# Mutating an antibody Fv against a Methanobrevibacter DUF6508 protein

The target is a DUF6508 domain-containing protein from Methanobrevibacter sp.: MKSKEELKIILDDFIQYKDYFENPPEEAYLVDDWDYSECKEAREIEHLLYKYDVLDTKYYPKIEVMKRKYHKSEAVDFSREKLSLEEVFAVLIWLHREERHCGGCFLRAIENRTFYNLLSRLEEIRNEL

The starting Fv, numbered sequentially along each chain, is: VH: DVQLQESGPGLVKPSQSLSLTCSVTGYSIKGKVAVNWIRQFPGNKLEWMGYISSDGSTYYNPSLKNRVSITRDTSKNQFFLKLNSVTAEDTARYYCTRRYRLNMYWGQGTLVTVSA VL: DIVMTQSQKFMSTSVGDRVSITCKASQNIWMKLAWYQQKPGQSPKLLIYSAMFRATGVPDRFTGSGSGTDFTLTINNMKSEDLADYFCQQYYSRPRTFGAGTKLELK

All structures and binding outcomes here are computed predictions, and none has been measured.

## Lysine in place of VL Met31

VL Met31, in CDR-L1, rests against target Cys102 and shares a backbone hydrogen bond with target His101. What does lysine do here?

It is predicted to boost binding, and this mutant becomes the current lead. Lysine keeps both contacts and adds a salt bridge to target Glu98, the likely source of the gain.

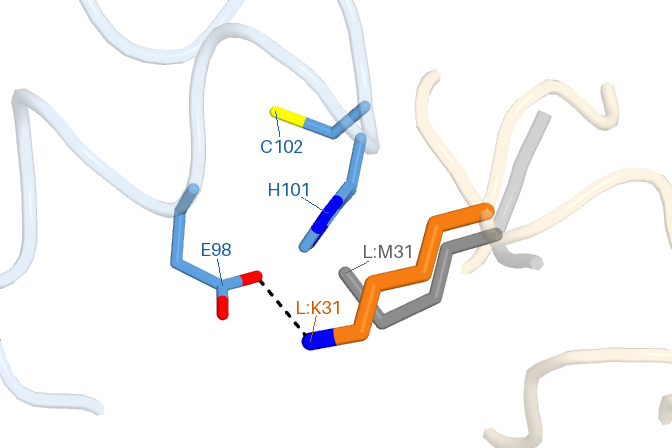
Lysine (orange) in place of VL Met31 (gray), with target Glu98, His101 and Cys102 in blue. These views use one predicted model apiece and draw its polar contacts as dashes; the discussion ignores those that don't recur across predictions.

## Aspartate in place of VH Tyr51

In CDR-H2, VH Tyr51 lies against target Asp33. How does aspartate compare?

The calculation finds little difference, so the current lead stands. Two negative charges now sit close together, and the contacts do not explain why this is tolerated.

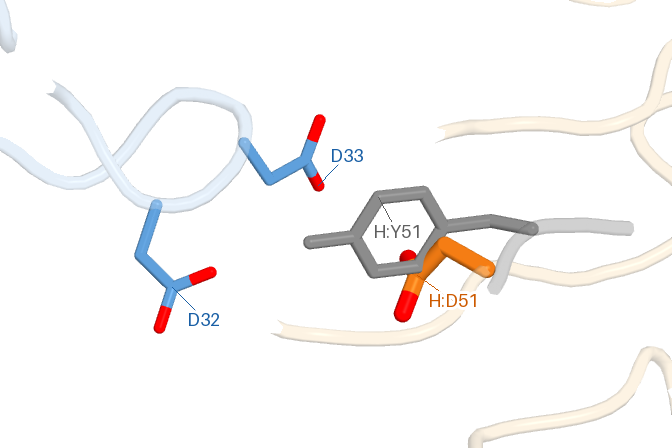
Aspartate in place of VH Tyr51, with target Asp32 and Asp33.

## Serine in place of VL Met52

VL Met52, in CDR-L2, touches target Trp94. What happens with a small, polar serine?

Predicted binding holds steady, and methionine stays. Serine only grazes target Glu74, and VL Leu46 loses touch with target Trp34. Neither tryptophan contact seems essential.

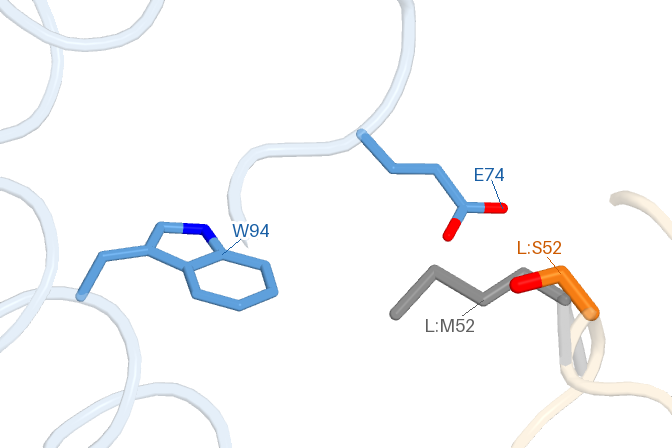
Serine in place of VL Met52, with target Glu74 and Trp94.

## Glycine in place of VL Tyr49

The framework residue VL Tyr49 sits against target Gly104. What if it becomes glycine too?

The modelled interface deteriorates, and the mutation is dropped. The new glycine makes no lasting contact. Target Gly104 has no side chain, so the binder probably has to supply the bulk that fills this space.

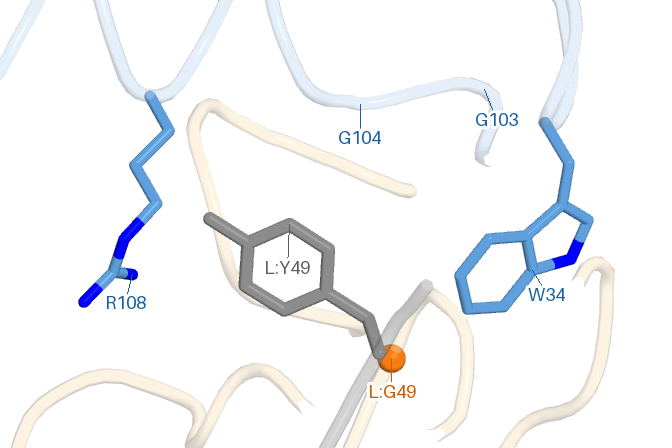
Glycine in place of VL Tyr49, with target Trp34, Gly103, Gly104 and Arg108.

## Asparagine in place of VH Arg101

VH Arg101, in CDR-H3, forms salt bridges with target Glu26 and Glu111 and leans on target Tyr29. How does a neutral asparagine fare?

It is computed to be about equal, and arginine remains. Asparagine still touches target Tyr29, bonds to it backbone to backbone, and hydrogen-bonds to target Glu111. Next door, VH Tyr100 moves its hydrogen bond to the backbone of target Glu26 and meets target Tyr29 and Leu30. These contacts may offset the lost salt bridges.

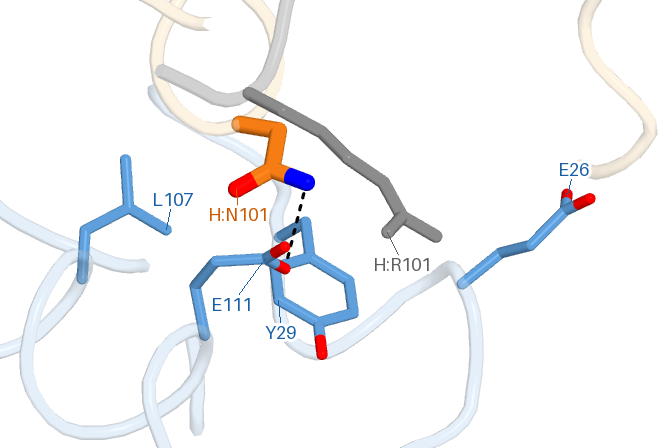
Asparagine in place of VH Arg101, with target Glu26, Tyr29, Leu107 and Glu111.

## Isoleucine in place of VH Leu102

VH Leu102, also in CDR-H3, lies along a target helix at Leu107, Arg108 and Glu111. Does its isomer isoleucine change anything?

Hardly, by the calculation, and the current lead is unchanged. Isoleucine reaches target Leu107 and Glu111 but not Arg108, suggesting that merely touching this arginine is worth little.

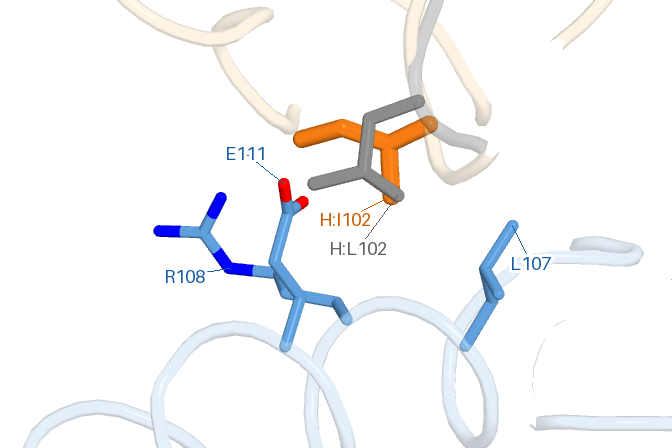
Isoleucine in place of VH Leu102, with target Leu107, Arg108 and Glu111.

## Proline in place of VH Ser53

VH Ser53, in CDR-H2, just brushes target Asp32. What comes of a rigid proline?

It is expected neither to help nor to hurt, and is not kept. Proline sits more snugly against target Asp32, but a nonpolar ring probably offers little to a carboxylate.

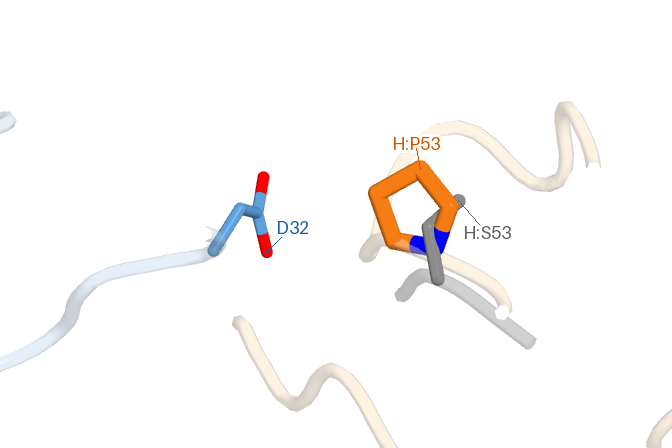
Proline in place of VH Ser53, with target Asp32.

## Valine in place of VH Ile29

VH Ile29, in CDR-H1, has no consistent contact with the target. Does trimming it to valine matter?

The modelled interface is about as good as before, so isoleucine stays. Valine meets target Glu27, apparently to little effect.

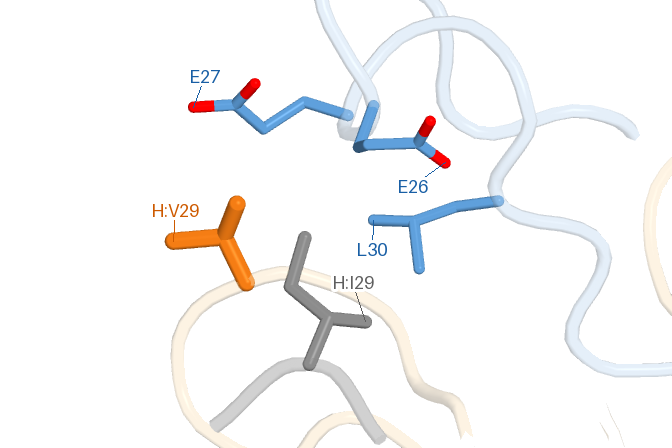
Valine in place of VH Ile29, with target Glu26, Glu27 and Leu30.

## Glutamate in place of VL Arg94

From CDR-L3, VL Arg94 makes salt bridges to Asp33 and Asp35 in a target loop. What follows when glutamate reverses its charge?

The mutant is disfavored by the calculation and set aside. Glutamate finds no stable partner, and VL Tyr91 loses its hydrogen bond to the backbone of target Cys102. The acidic loop likely repels the new negative charge.

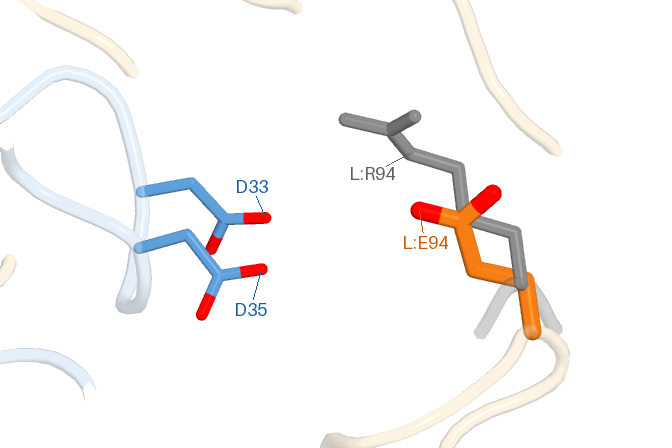
Glutamate in place of VL Arg94, with target Asp33 and Asp35.

## Arginine in place of VL Lys32

In the current lead, VL Lys32 of CDR-L1 touches target His101 and Cys102. How does arginine, with the same charge, compare?

The two come out level in the prediction, and lysine is retained. Arginine hydrogen-bonds to the backbone of target Glu99 and Arg100 and keeps Cys102 but leaves His101, while VH Ile29 picks up target Leu30. The new bonds may simply replace bonds to water.

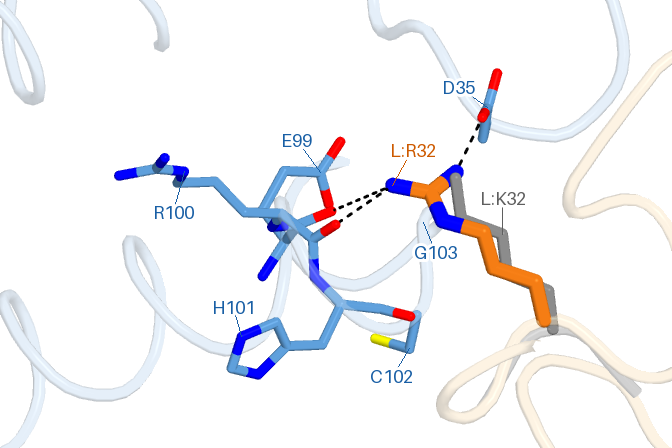
Arginine in place of VL Lys32, with target Glu99, Arg100, His101 and Cys102.

## Asparagine in place of VL Ser50

VL Ser50, in CDR-L2, nestles against target Cys102 and hydrogen-bonds to the backbone there and at target Gly103. What does the larger asparagine do?

It is predicted to diminish binding, so serine stays. Asparagine still touches target Cys102 but makes neither bond. VL Lys31 also loses its hold on target His101 and Cys102, and VL Tyr91 its bond to the latter. The extra bulk plausibly pushes this loop away.

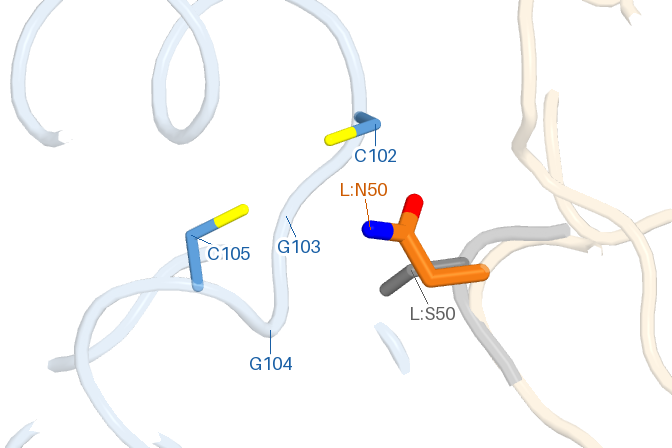
Asparagine in place of VL Ser50, with target Cys102, Gly103, Gly104 and Cys105.

## Glutamate in place of VH Leu102

VH Leu102 faces a mixed patch of the target: nonpolar Leu107, positive Arg108 and negative Glu111. How is glutamate received?

The modelled interface improves, making this mutant the current lead. Glutamate keeps contact with target Leu107 and Glu111 and forms a salt bridge with target Arg108, which neither leucine nor isoleucine can do. That seems to outweigh the nearby like charge of target Glu111. Meanwhile, VH Arg101 settles against that glutamate and loses its bridge to target Glu26.

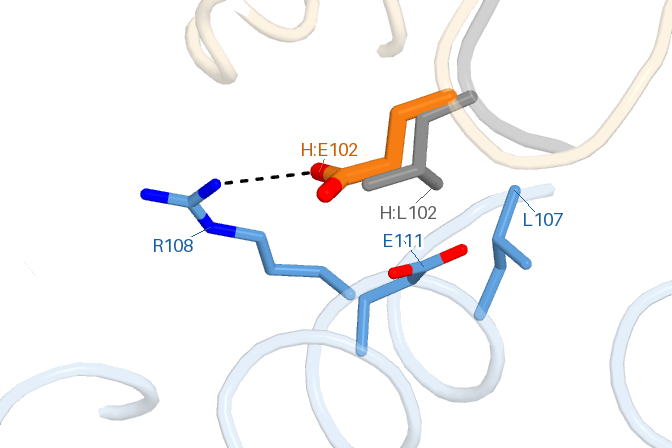
Glutamate in place of VH Leu102, with target Leu107, Arg108 and Glu111.

## Phenylalanine in place of VL Tyr49

VL Tyr49 covers target Gly104. What is the effect of phenylalanine, which lacks only the hydroxyl?

Computed binding is much the same, and tyrosine is left in place. Phenylalanine preserves the contact, and VH Glu102 fits more closely against target Arg108. Given the result with glycine, the ring appears to be what matters.

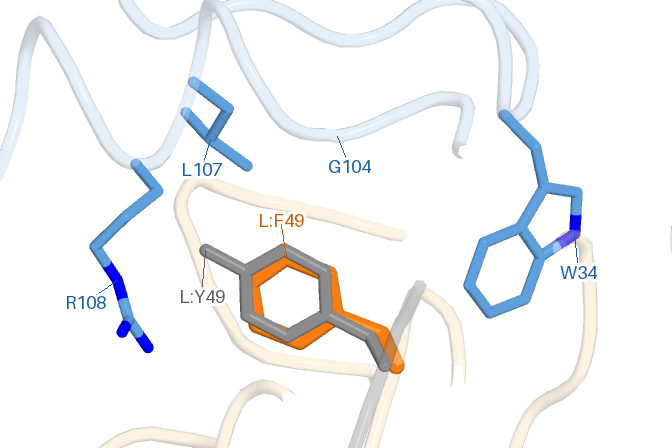
Phenylalanine in place of VL Tyr49, with target Trp34, Gly104, Leu107 and Arg108.

## Tyrosine in place of VL Lys31

VL Lys31 pairs with target Glu98, bonds to the backbone of target His101 and touches target Cys102. What does an aromatic tyrosine bring?

It is computed to be strongly unfavorable and is discarded. All those contacts vanish and the binder shifts, with VH Ala34 and VH Ser54 releasing target Asp32 as VL Arg96 bridges to it. Since uncharged methionine holds the His101 and Cys102 contacts, the bulky ring is probably at fault along with the lost charge.

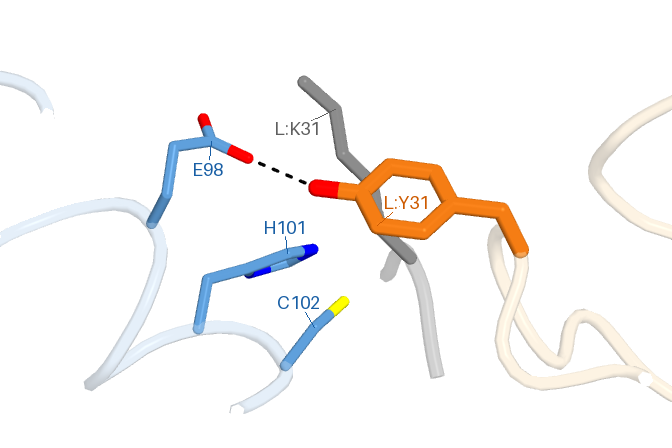
Tyrosine in place of VL Lys31, with target Glu98, His101 and Cys102.

## Alanine in place of VH Ser53

VH Ser53 makes only glancing contact with target Asp32. Does alanine behave differently?

The calculation has no real preference, so serine remains. Alanine's contact is just as faint, though VH Tyr51 gains a hydrogen bond to the backbone of target Asp33. As with proline, the position looks permissive.

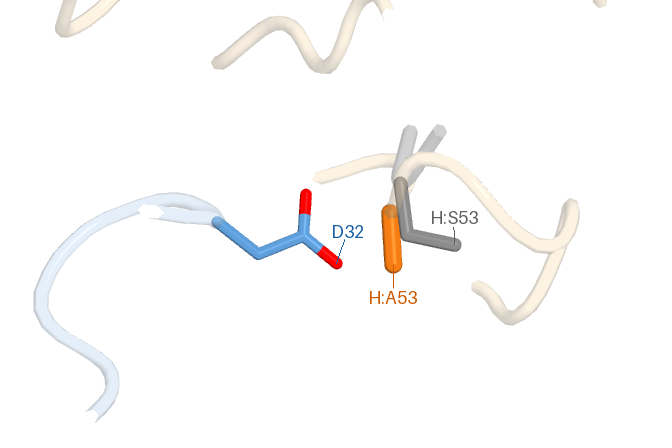
Alanine in place of VH Ser53, with target Asp32.

## Proline in place of VH Glu102

VH Glu102 bridges to target Arg108 and lies against target Leu107 and Glu111. What happens with proline?

This mutation is expected to hurt badly and is rejected. Proline has no persistent contact, and the binder adopts a different pose. Besides removing the salt bridge, proline restricts the backbone and may distort CDR-H3, which would explain why it loses a helix that leucine and isoleucine both reach.

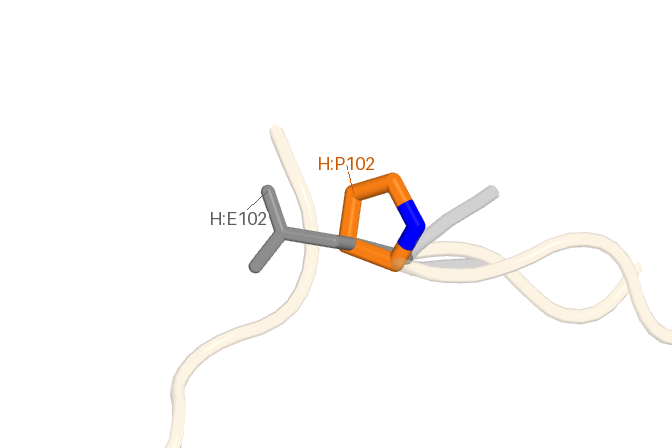
Proline in place of VH Glu102, with the old binder laid onto the new pose and no target residue near enough to draw.

## Isoleucine in place of VL Tyr91

VL Tyr91, in CDR-L3, presses against target Trp34 and hydrogen-bonds to the backbone of target Cys102. How does a smaller, nonpolar isoleucine do?

It is favored by the calculation and joins the current lead. Isoleucine gives up the hydrogen bond and touches target Trp34 and Asp35 as the binder shifts. Salt bridges form from VH Arg99 to target Asp35 and from VH Arg101 to target Glu26, and VL Lys32 hydrogen-bonds to target Tyr36. VH Ala34 and VH Ser54 let go of target Asp32. The gain may owe more to this resettling than to isoleucine's own contacts.

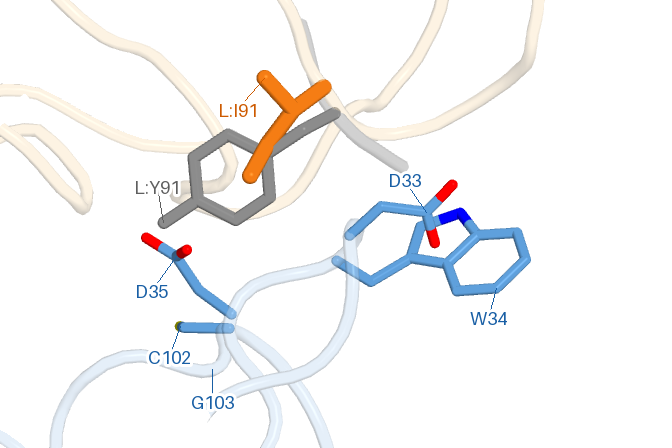
Isoleucine in place of VL Tyr91, with target Asp33, Trp34, Asp35, Cys102 and Gly103.

## The resulting design

The best design carries lysine in place of VL Met31, glutamate in place of VH Leu102 and isoleucine in place of VL Tyr91. It is predicted to bind far better than the starting Fv, and its interface is modelled with confidence.

Its sequence is: VH: DVQLQESGPGLVKPSQSLSLTCSVTGYSIKGKVAVNWIRQFPGNKLEWMGYISSDGSTYYNPSLKNRVSITRDTSKNQFFLKLNSVTAEDTARYYCTRRYRENMYWGQGTLVTVSA VL: DIVMTQSQKFMSTSVGDRVSITCKASQNIWKKLAWYQQKPGQSPKLLIYSAMFRATGVPDRFTGSGSGTDFTLTINNMKSEDLADYFCQQIYSRPRTFGAGTKLELK

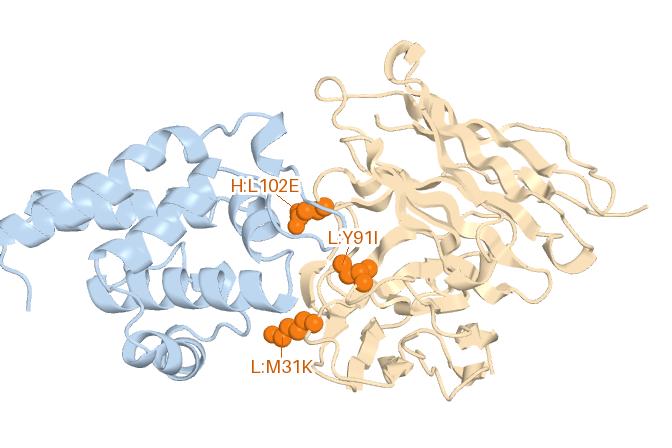
The final complex, with the target in pale blue, the binder in pale orange and the mutated side chains as orange spheres.

## What this target wants from a binder

The predictions favor complementary charges: lysine at VL 31 for target Glu98, glutamate at VH 102 for target Arg108, and arginine at VL 94 for the acidic loop around target Asp33 and Asp35. In the final model, VL Arg96 and VH Arg99 also pair with that loop.

Near target Cys102 to Gly104, size seems to count, with a small serine preferred at VL 50 and an aromatic ring at VL 49. Beside target Trp34, isoleucine is favored over tyrosine at VL 91. VH 29, 51, 53 and 101 and VL 32 and 52 tolerate the mutations tried, without predicted gain.

The calculations argue against an acid at VL 94, tyrosine at VL 31, asparagine at VL 50, glycine at VL 49 and proline at VH 102.